# An antibody Fv against a helix-turn-helix protein

A helical lysine, surrounded by antibody side chains in the starting model, marked the middle of this binding site. The target was a helix-turn-helix protein from Anatilimnocola aggregata, possibly just one domain of it. Every structure and outcome here was computed, and nothing rests on a binding measurement.

Target sequence: MSLEDQLRTAIKDSGQPGLAIAKATGVSQPAISRFLSGEDIRFSAASKLAEYFGLELRPVDQKAKKPAPKR

Starting Fv: VH: QVQLVQSGAEVKKPGASVKVSCRASGYSLYKKPMHWVRQAPGQGLEWMGWSVGISSRTNYTQKFQGRVTLTTDTSINTAYMELSRLRPDDTAVYYCARELVTQNDAVYFDPWGQGTLVTVSS VL: QSVLTQPPSASGSPGQSVTISCTGTSNDVGILDGVSWYQHHPGKAPKLMIYEVSKRASGVPDRFSGSKSGNTASLTVSGLQAEDEADYYCNSHLENDKEVFGGGTKLTVL

Backbone model:
Amino acid sequence: MSLEDQLRTAIKDSGQPGLAIAKATGVSQPAISRFLSGEDIRFSAASKLAEYFGLELRPVDQKAKKPAPKR
Amino acid sequence: QVQLVQSGAEVKKPGASVKVSCRASGYSLYKKPMHWVRQAPGQGLEWMGWSVGISSRTNYTQKFQGRVTLTTDTSINTAYMELSRLRPDDTAVYYCARELVTQNDAVYFDPWGQGTLVTVSS
Amino acid sequence: QSVLTQPPSASGSPGQSVTISCTGTSNDVGILDGVSWYQHHPGKAPKLMIYEVSKRASGVPDRFSGSKSGNTASLTVSGLQAEDEADYYCNSHLENDKEVFGGGTKLTVL
């Protein structure tokens, strides 16, 4: 899932009114609406939205292949 | 239960400043704006502005530009309204109120603080 | 001057119905779509009665109702009781994240 899709999902799953998010974050309501419809958003705005929803960028963990369970 | 508890009454002279506090319990001021509304004697309710904790964002009516400072201290879950260069016509009861928003972006206020009387007299 | 206009007073006898109006400017279509109403008894905090035009706040009796037509929102108090004597205010959200209250209506129960 792309970073954009993860953020869109967080906004939609929150069930919060767009006005409430916009007022708290300073990201305009039209920008949020266009973003939810699939348009790009400035990275600075995405950063404010991510902070509001408690999201952060993390390095992808190096995968460790788990051994198959013994029978 | 959500409660808003305001600081006590104040008596000030013209030219001074006042800082009224509003402590919230039962929810966090981090993401929720706190609004301030006042009522002068014989007058109606007058909206002053709001502040929110997650950002330094605030808004207020033009009437108070340059005189009002609205802040939120999330570490003690308390909002503040500071009004400077006080005049006798700033005598009023000052209320804080929690903002709520519906899915259709209707804004309303519930609950309100108990009010803080600020008297400005010479 | 407020962009929301209320009559300064209204009155009725116990058991009657009284309607308080809140009129917005004709230039702002939808200014009243999110209107809320507050009851204010002297010495107490304002109390939410109605939000989003017609939704009753928790614990508010059914005799309080809200409606809207065009640029006018209405609060109707039916079965008027002595404790309904108070000031009533409408509130609307404005563009640019500001709010406005009507001038208030003093409701007297005769």
């Amino acid at each position: 899932m792309s970073l954009e899709d993860q953020l869109r999902t967080a906004i939609k799953d929150s069930g919060q009114p767009g006005l409430a998010i916009a007022k708290a974050t300073g990201v305009s309501q039209p920008a949020i609406s266009r973003f939810l419809s699939g348009e790009d958003i400035r990275f600075s705005a995405a950063s404010k939205l991510a902070e509001y929803f408690g999201l952060e960028l993390r390095p992808v963990d190096q995968k460790a292949k788990k051994p198959a369970p013994k029978r | 239960q959500v409660q808003l508890v305001q600081s006590g009454a104040e008596v000030k002279k013209p030219g001074a400043s006042v800082k009224v506090s509003c402590r919230a319990s039962g929810y966090s001021l981090y993401k929720k704006p706190m609004h301030w509304v006042r009522q002068a004697p014989g007058q109606g309710l007058e909206w002053m502005g709001w502040s929110v904790g997650i950002s330094s964002r605030t808004n207020y009516t033009q009437k108070f530009q340059g005189r009002v400072t609205l802040t939120t201290d999330t570490s003690i879950n308390t909002a503040y309204m500071e009004l400077s260069r006080l005049r006798p016509d700033d005598t009023a009861v000052y209320y804080c109120a929690r903002e709520l928003v519906t899915q259709n972006d209707a804004v309303y206020f519930d609950p309100w603080g108990q009010g803080t009387l600020v008297t400005v007299s010479s | 001057q407020s962009v929301l206009t209320q009559p300064p007073s209204a009155s009725g006898s116990p058991g009657q119905s009284v309607t308080i109006s809140c009129t917005g400017t004709s230039n702002d279509v939808g200014i009243l779509d999110g209107v809320s109403w507050y009851q204010h008894h002297p010495g107490k905090a304002p109390k939410l009665m109605i939000y989003e035009v017609s939704k009753r706040a928790s614990g508010v009796p059914d005799r309080f109702s809200g409606s809207k037509s065009g640029n006018t929102a209405s609060l109707t108090v039916s079965g008027l009781q002595a404790e309904d004597e108070a000031d009533y205010y409408c509130n609307s959200h404005l563009e640019n994240d500001k709010e406005v209250f009507g001038g208030g209506t003093k409701l007297t129960v005769l």

Binder residues are labelled HC (heavy chain) or LC (light chain), and unlabelled residues belong to the target. Numbering is sequential along each chain and follows no antibody scheme.

The lysine, K23, lay against HC P33, HC W50, HC E99 and LC D97. On one side of it, CDR-H3 covered P17, L19 and A20. On the other, CDR-H1 and CDR-H2 reached A24, E51 and Y52. Each mutant was made from and compared with the reference, meaning the best design up to that point.

## Around K23

HC Y30→E/P33→G, both in CDR-H1, ranked worse than the starting design. HC Y30 had grazed E51 and HC P33 had rested against K23, but the mutant could not be placed reliably on the target. Glutamate may have been repelled by E51, and glycine may have loosened the loop while removing a surface for K23. The two effects could not be separated.

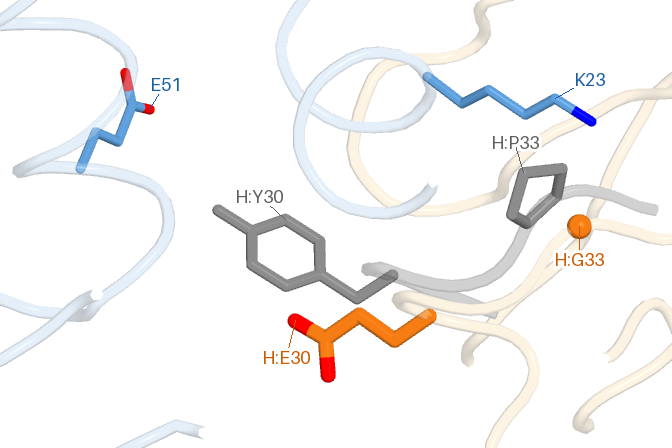
HC Y30→E/P33→G near E51 and K23, with old side chains in gray, new ones in orange and target residues in blue. In every panel, a dashed line is a polar contact in that particular model; a bond that most other predictions lack is treated as absent in the text.

LC D97→E, in CDR-L3, gave a predicted gain and became the reference. Both residues lay against K23, so no new kind of contact explained the result. Glutamate carries the same charge on a side chain one methylene longer, which may have let it settle more comfortably beside the lysine.

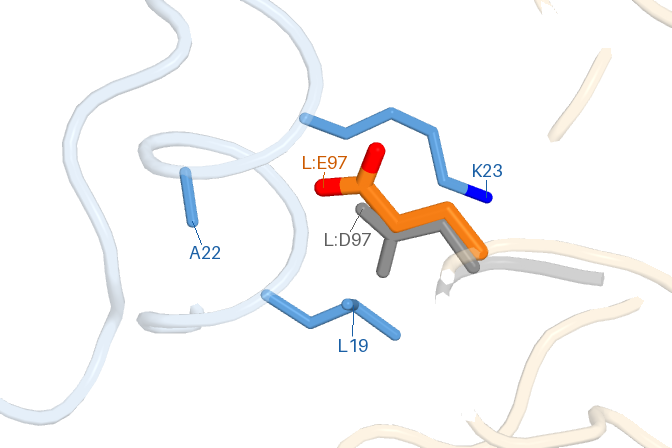
LC D97→E with target L19, A22 and K23.

## The L19 patch and the backbone near G26

HC V101→D made the design far less likely to bind, by the model. This CDR-H3 valine had nestled against P17, L19 and A20, and with aspartate the complex had no dependable arrangement. Those target side chains are all nonpolar, so a carboxylate there would probably shed water without finding a partner to repay the cost.

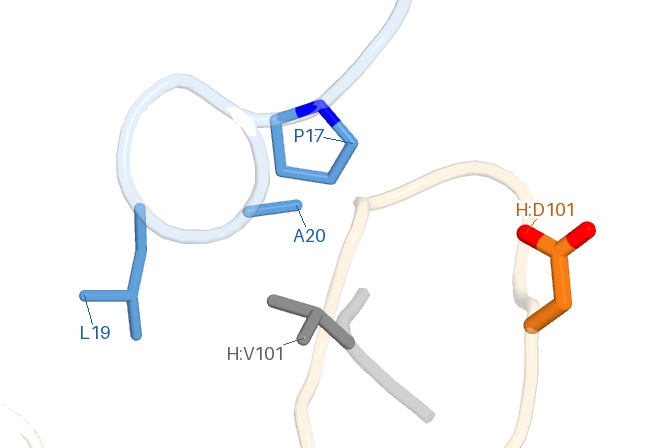
HC V101→D laid onto the earlier design's pose, with target P17, L19 and A20.

HC R57→S, in CDR-H2, produced a predicted loss. Arginine had hydrogen-bonded to the K23 backbone and leaned on G26, whereas serine bonded to the backbone of both. Elsewhere, however, HC Y30 and HC I54 lost contacts with E51, and HC V101 lost A20. The short side chain may have made its bonds at the price of shifting the wider interface.

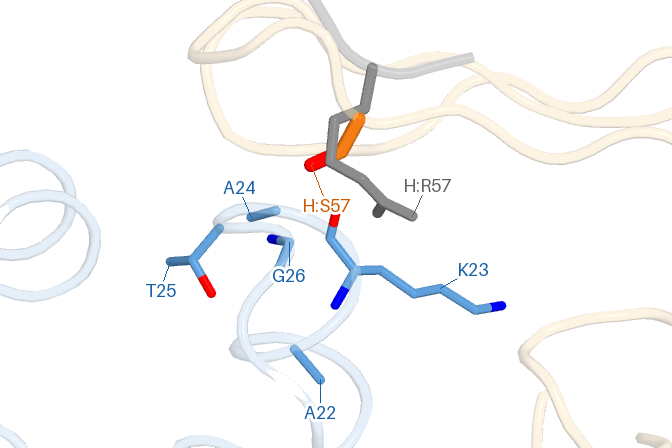
HC R57→S beside the target stretch from A22 to G26.

## The A24 patch and the polar contacts of CDR-H3

With HC I54→L/E99→L came a large predicted loss. HC I54 in CDR-H2 had touched A24, E51 and Y52, while HC E99 in CDR-H3 had formed a salt bridge with K23. The model found no convincing placement for the mutant. Depriving the lysine of its ion-pair partner was a plausible cause, although the altered branching at HC 54 could also have contributed.

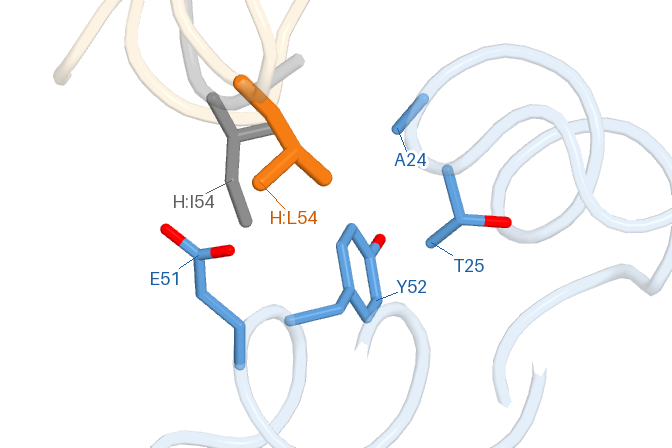
HC I54→L laid onto the earlier design's pose, with target A24, T25, E51 and Y52.

HC E99→D ranked better and was carried forward alongside LC E97. Aspartate kept the salt bridge to K23 but gave up glutamate's additional packing against it. The charge therefore seemed to matter more than the extra surface. A shorter acid has less flexibility to lose on binding and may have fitted this crowded spot more easily.

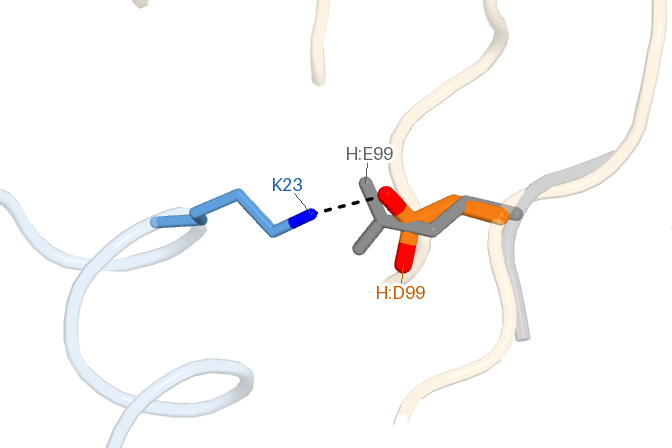
HC E99→D with target K23.

HC R57→E/D105→L ranked far worse. In the reference, HC R57 bonded to the backbone of A22 and K23. HC D105, in CDR-H3, lay against L19 and bonded to its backbone and to Q29. The mutant's position on the target was uncertain. Glutamate cannot normally donate hydrogen bonds as arginine does, and a leucine side chain forms none, so either mutation could have been responsible.

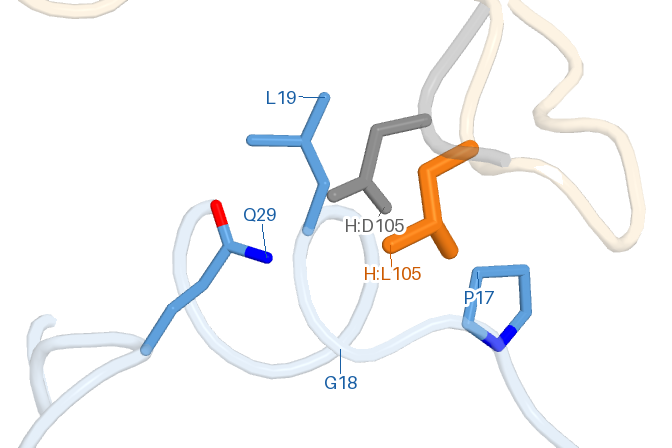
HC D105→L laid onto the earlier design's pose, with target P17, G18, L19 and Q29.

## The edge at E51 and Y52

HC Y30→R left the ranking essentially unchanged, and the reference was kept. Like tyrosine, arginine only brushed E51. Placing opposite charges near each other evidently did not guarantee a salt bridge, perhaps because water competed well at this edge of the site.

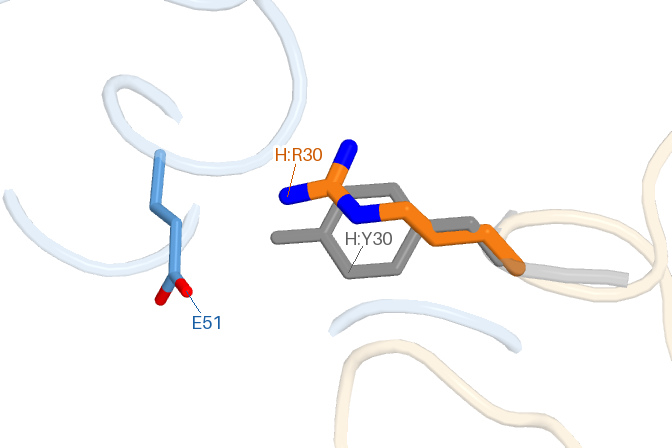
HC Y30→R with target E51.

By the model, HC K31→W was less likely to bind. The CDR-H1 lysine had both lain along Y52 and hydrogen-bonded to its backbone. Tryptophan kept only the packing, and HC I54 lost touch with E51. The larger ring apparently could not make up for a well-placed hydrogen-bond donor.

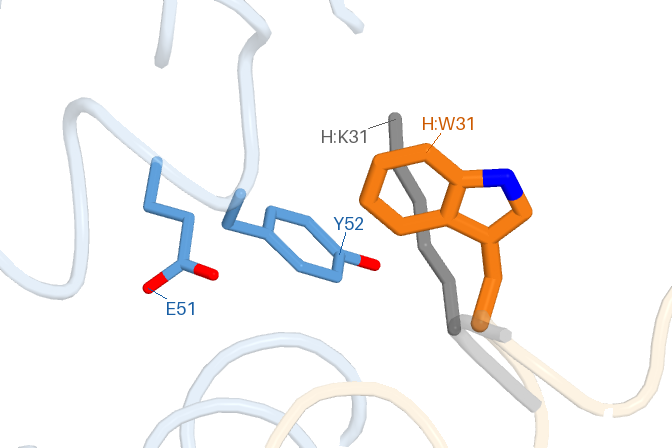
HC K31→W with target E51 and Y52.

The predicted loss for HC K31→R/R57→V was large. Arginine at HC 31 still touched Y52 and valine at HC 57 still touched G26, but the hydrogen bonds from both positions to the target backbone disappeared. HC V52 also lost A24, HC I54 lost E51, and HC V101 lost A20. Neither mutation was tested alone, though the contacts showed that keeping a positive charge at HC 31 had not preserved its bond in this mutant.

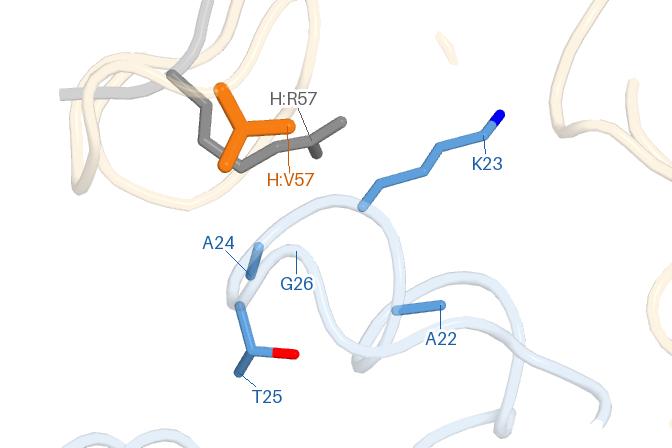
HC R57→V beside the target stretch from A22 to G26.

## The flanks of K23

LC E97→D, a return to the starting residue, ranked worse. Glutamate had sat firmly against K23, while aspartate now made only glancing contact with L19 and K23. This agreed with the earlier comparison and suggested that reach mattered here. The same lysine thus favored a long acid at LC 97 and a short one at HC 99.

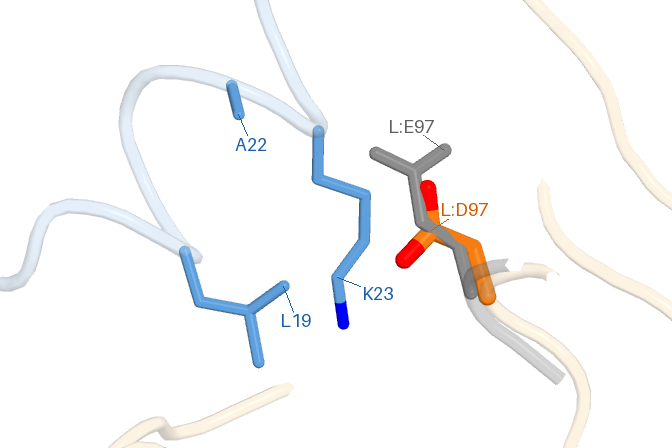
LC E97→D with target L19, A22 and K23.

HC P33→A led to a predicted loss. Proline had pressed against K23, whereas alanine held no lasting contact with the target. Lysine has a hydrocarbon stem beneath its charged tip, and the compact proline ring probably supported that stem while also stiffening CDR-H1.

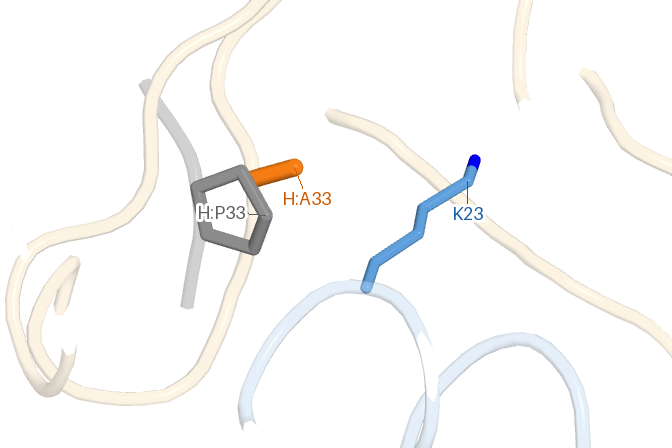
HC P33→A with target K23.

HC R57→Y was far less likely to bind, by the model. Tyrosine still covered G26, but the bonds to the A22 and K23 backbone were gone, as was the contact between HC I54 and E51. Backbone carbonyls are often exposed near the end of a helix, and arginine can reach several at once. Taken with serine's result, this suggested that the position needed both length and hydrogen-bond donors.

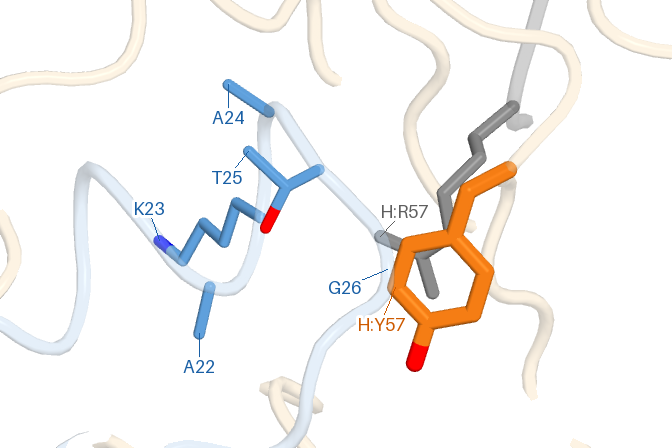
HC R57→Y beside the target stretch from A22 to G26.

## The surface from A24 to Y52, and the loops nearby

HC I54→M/LC G30→R brought a predicted gain and became the reference. Methionine retained A24, E51 and Y52 and also reached T25 and K48, although HC S55 lost its bond to the A24 backbone. In CDR-L1, neither glycine nor arginine at LC 30 touched the target consistently. The contacts pointed to the flexible, unbranched methionine filling more of this surface, but an indirect contribution from LC R30 could not be excluded.

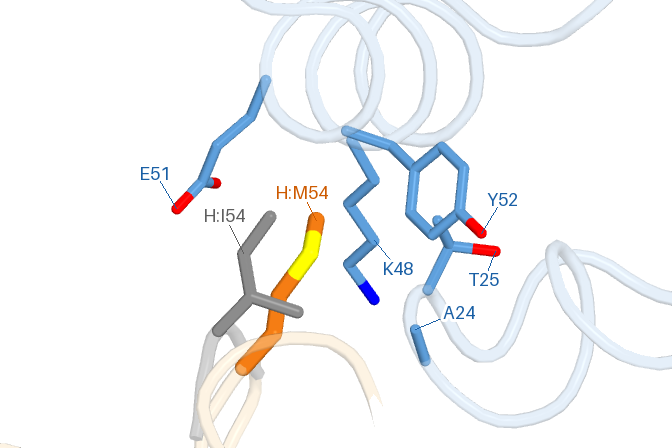
HC I54→M with target A24, T25, K48, E51 and Y52.

HC Y30→R/P33→L ranked worse. In this reference HC Y30 hydrogen-bonded to E51, and arginine bonded to that residue's backbone instead. Leucine touched K23 as proline had, yet HC W50 lost K23, HC M54 lost K48, and HC R57 lost its bond to A22. Since HC Y30→R had been neutral in an earlier background, crowding by leucine was the likelier explanation, though an unproven one.

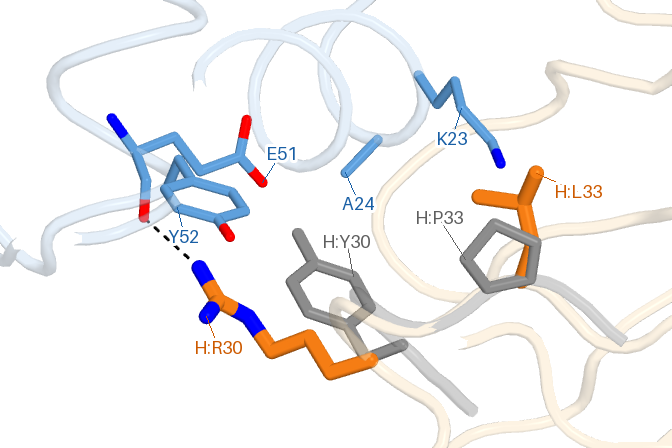
HC Y30→R/P33→L with target K23, A24, E51 and Y52.

## The whole interface

The best design carried HC I54→M, HC E99→D, LC G30→R and LC D97→E. It ranked far better than the start, and its predicted interface was of moderate confidence.

Final Fv: VH: QVQLVQSGAEVKKPGASVKVSCRASGYSLYKKPMHWVRQAPGQGLEWMGWSVGMSSRTNYTQKFQGRVTLTTDTSINTAYMELSRLRPDDTAVYYCARDLVTQNDAVYFDPWGQGTLVTVSS VL: QSVLTQPPSASGSPGQSVTISCTGTSNDVRILDGVSWYQHHPGKAPKLMIYEVSKRASGVPDRFSGSKSGNTASLTVSGLQAEDEADYYCNSHLENEKEVFGGGTKLTVL

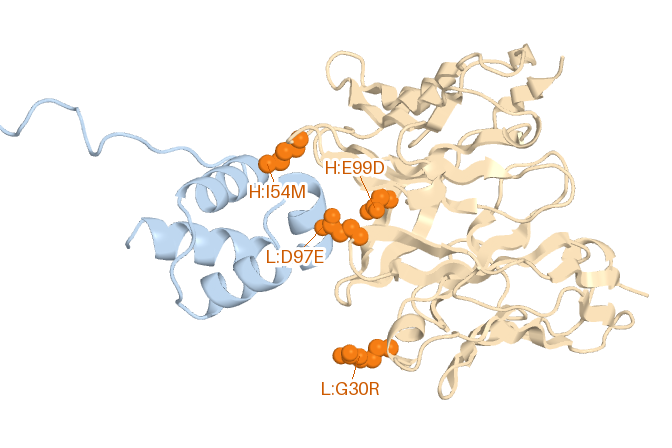
The final complex, with the target in pale blue, the binder in pale orange and side chains that differ from the start as orange spheres.

The predictions favored a close-fitting enclosure for K23: a short acid at HC 99 for the salt bridge, a longer acid at LC 97, and proline at HC 33, with HC W50 alongside. They also favored nonpolar residues on either side, with valine at HC 101 against P17, L19 and A20, and methionine at HC 54 spanning A24 to Y52, although methionine was tested only together with LC R30.

Hydrogen bonds to the target backbone completed the site. The preferred residues were arginine at HC 57 for A22 and K23, and lysine at HC 31 for Y52. HC D105 bonded to L19 and Q29 but was never varied alone, and HC Q103, which bonded to G15, went untested. HC 30 accepted tyrosine or arginine.

The changes to avoid, by the model, were an acid on the L19 patch, replacement of HC R57 or HC K31, and a smaller residue at HC 33. Mutants that enlarged HC 33 or removed the acid at HC 99 or HC 105 also ranked worse, though each carried a second mutation.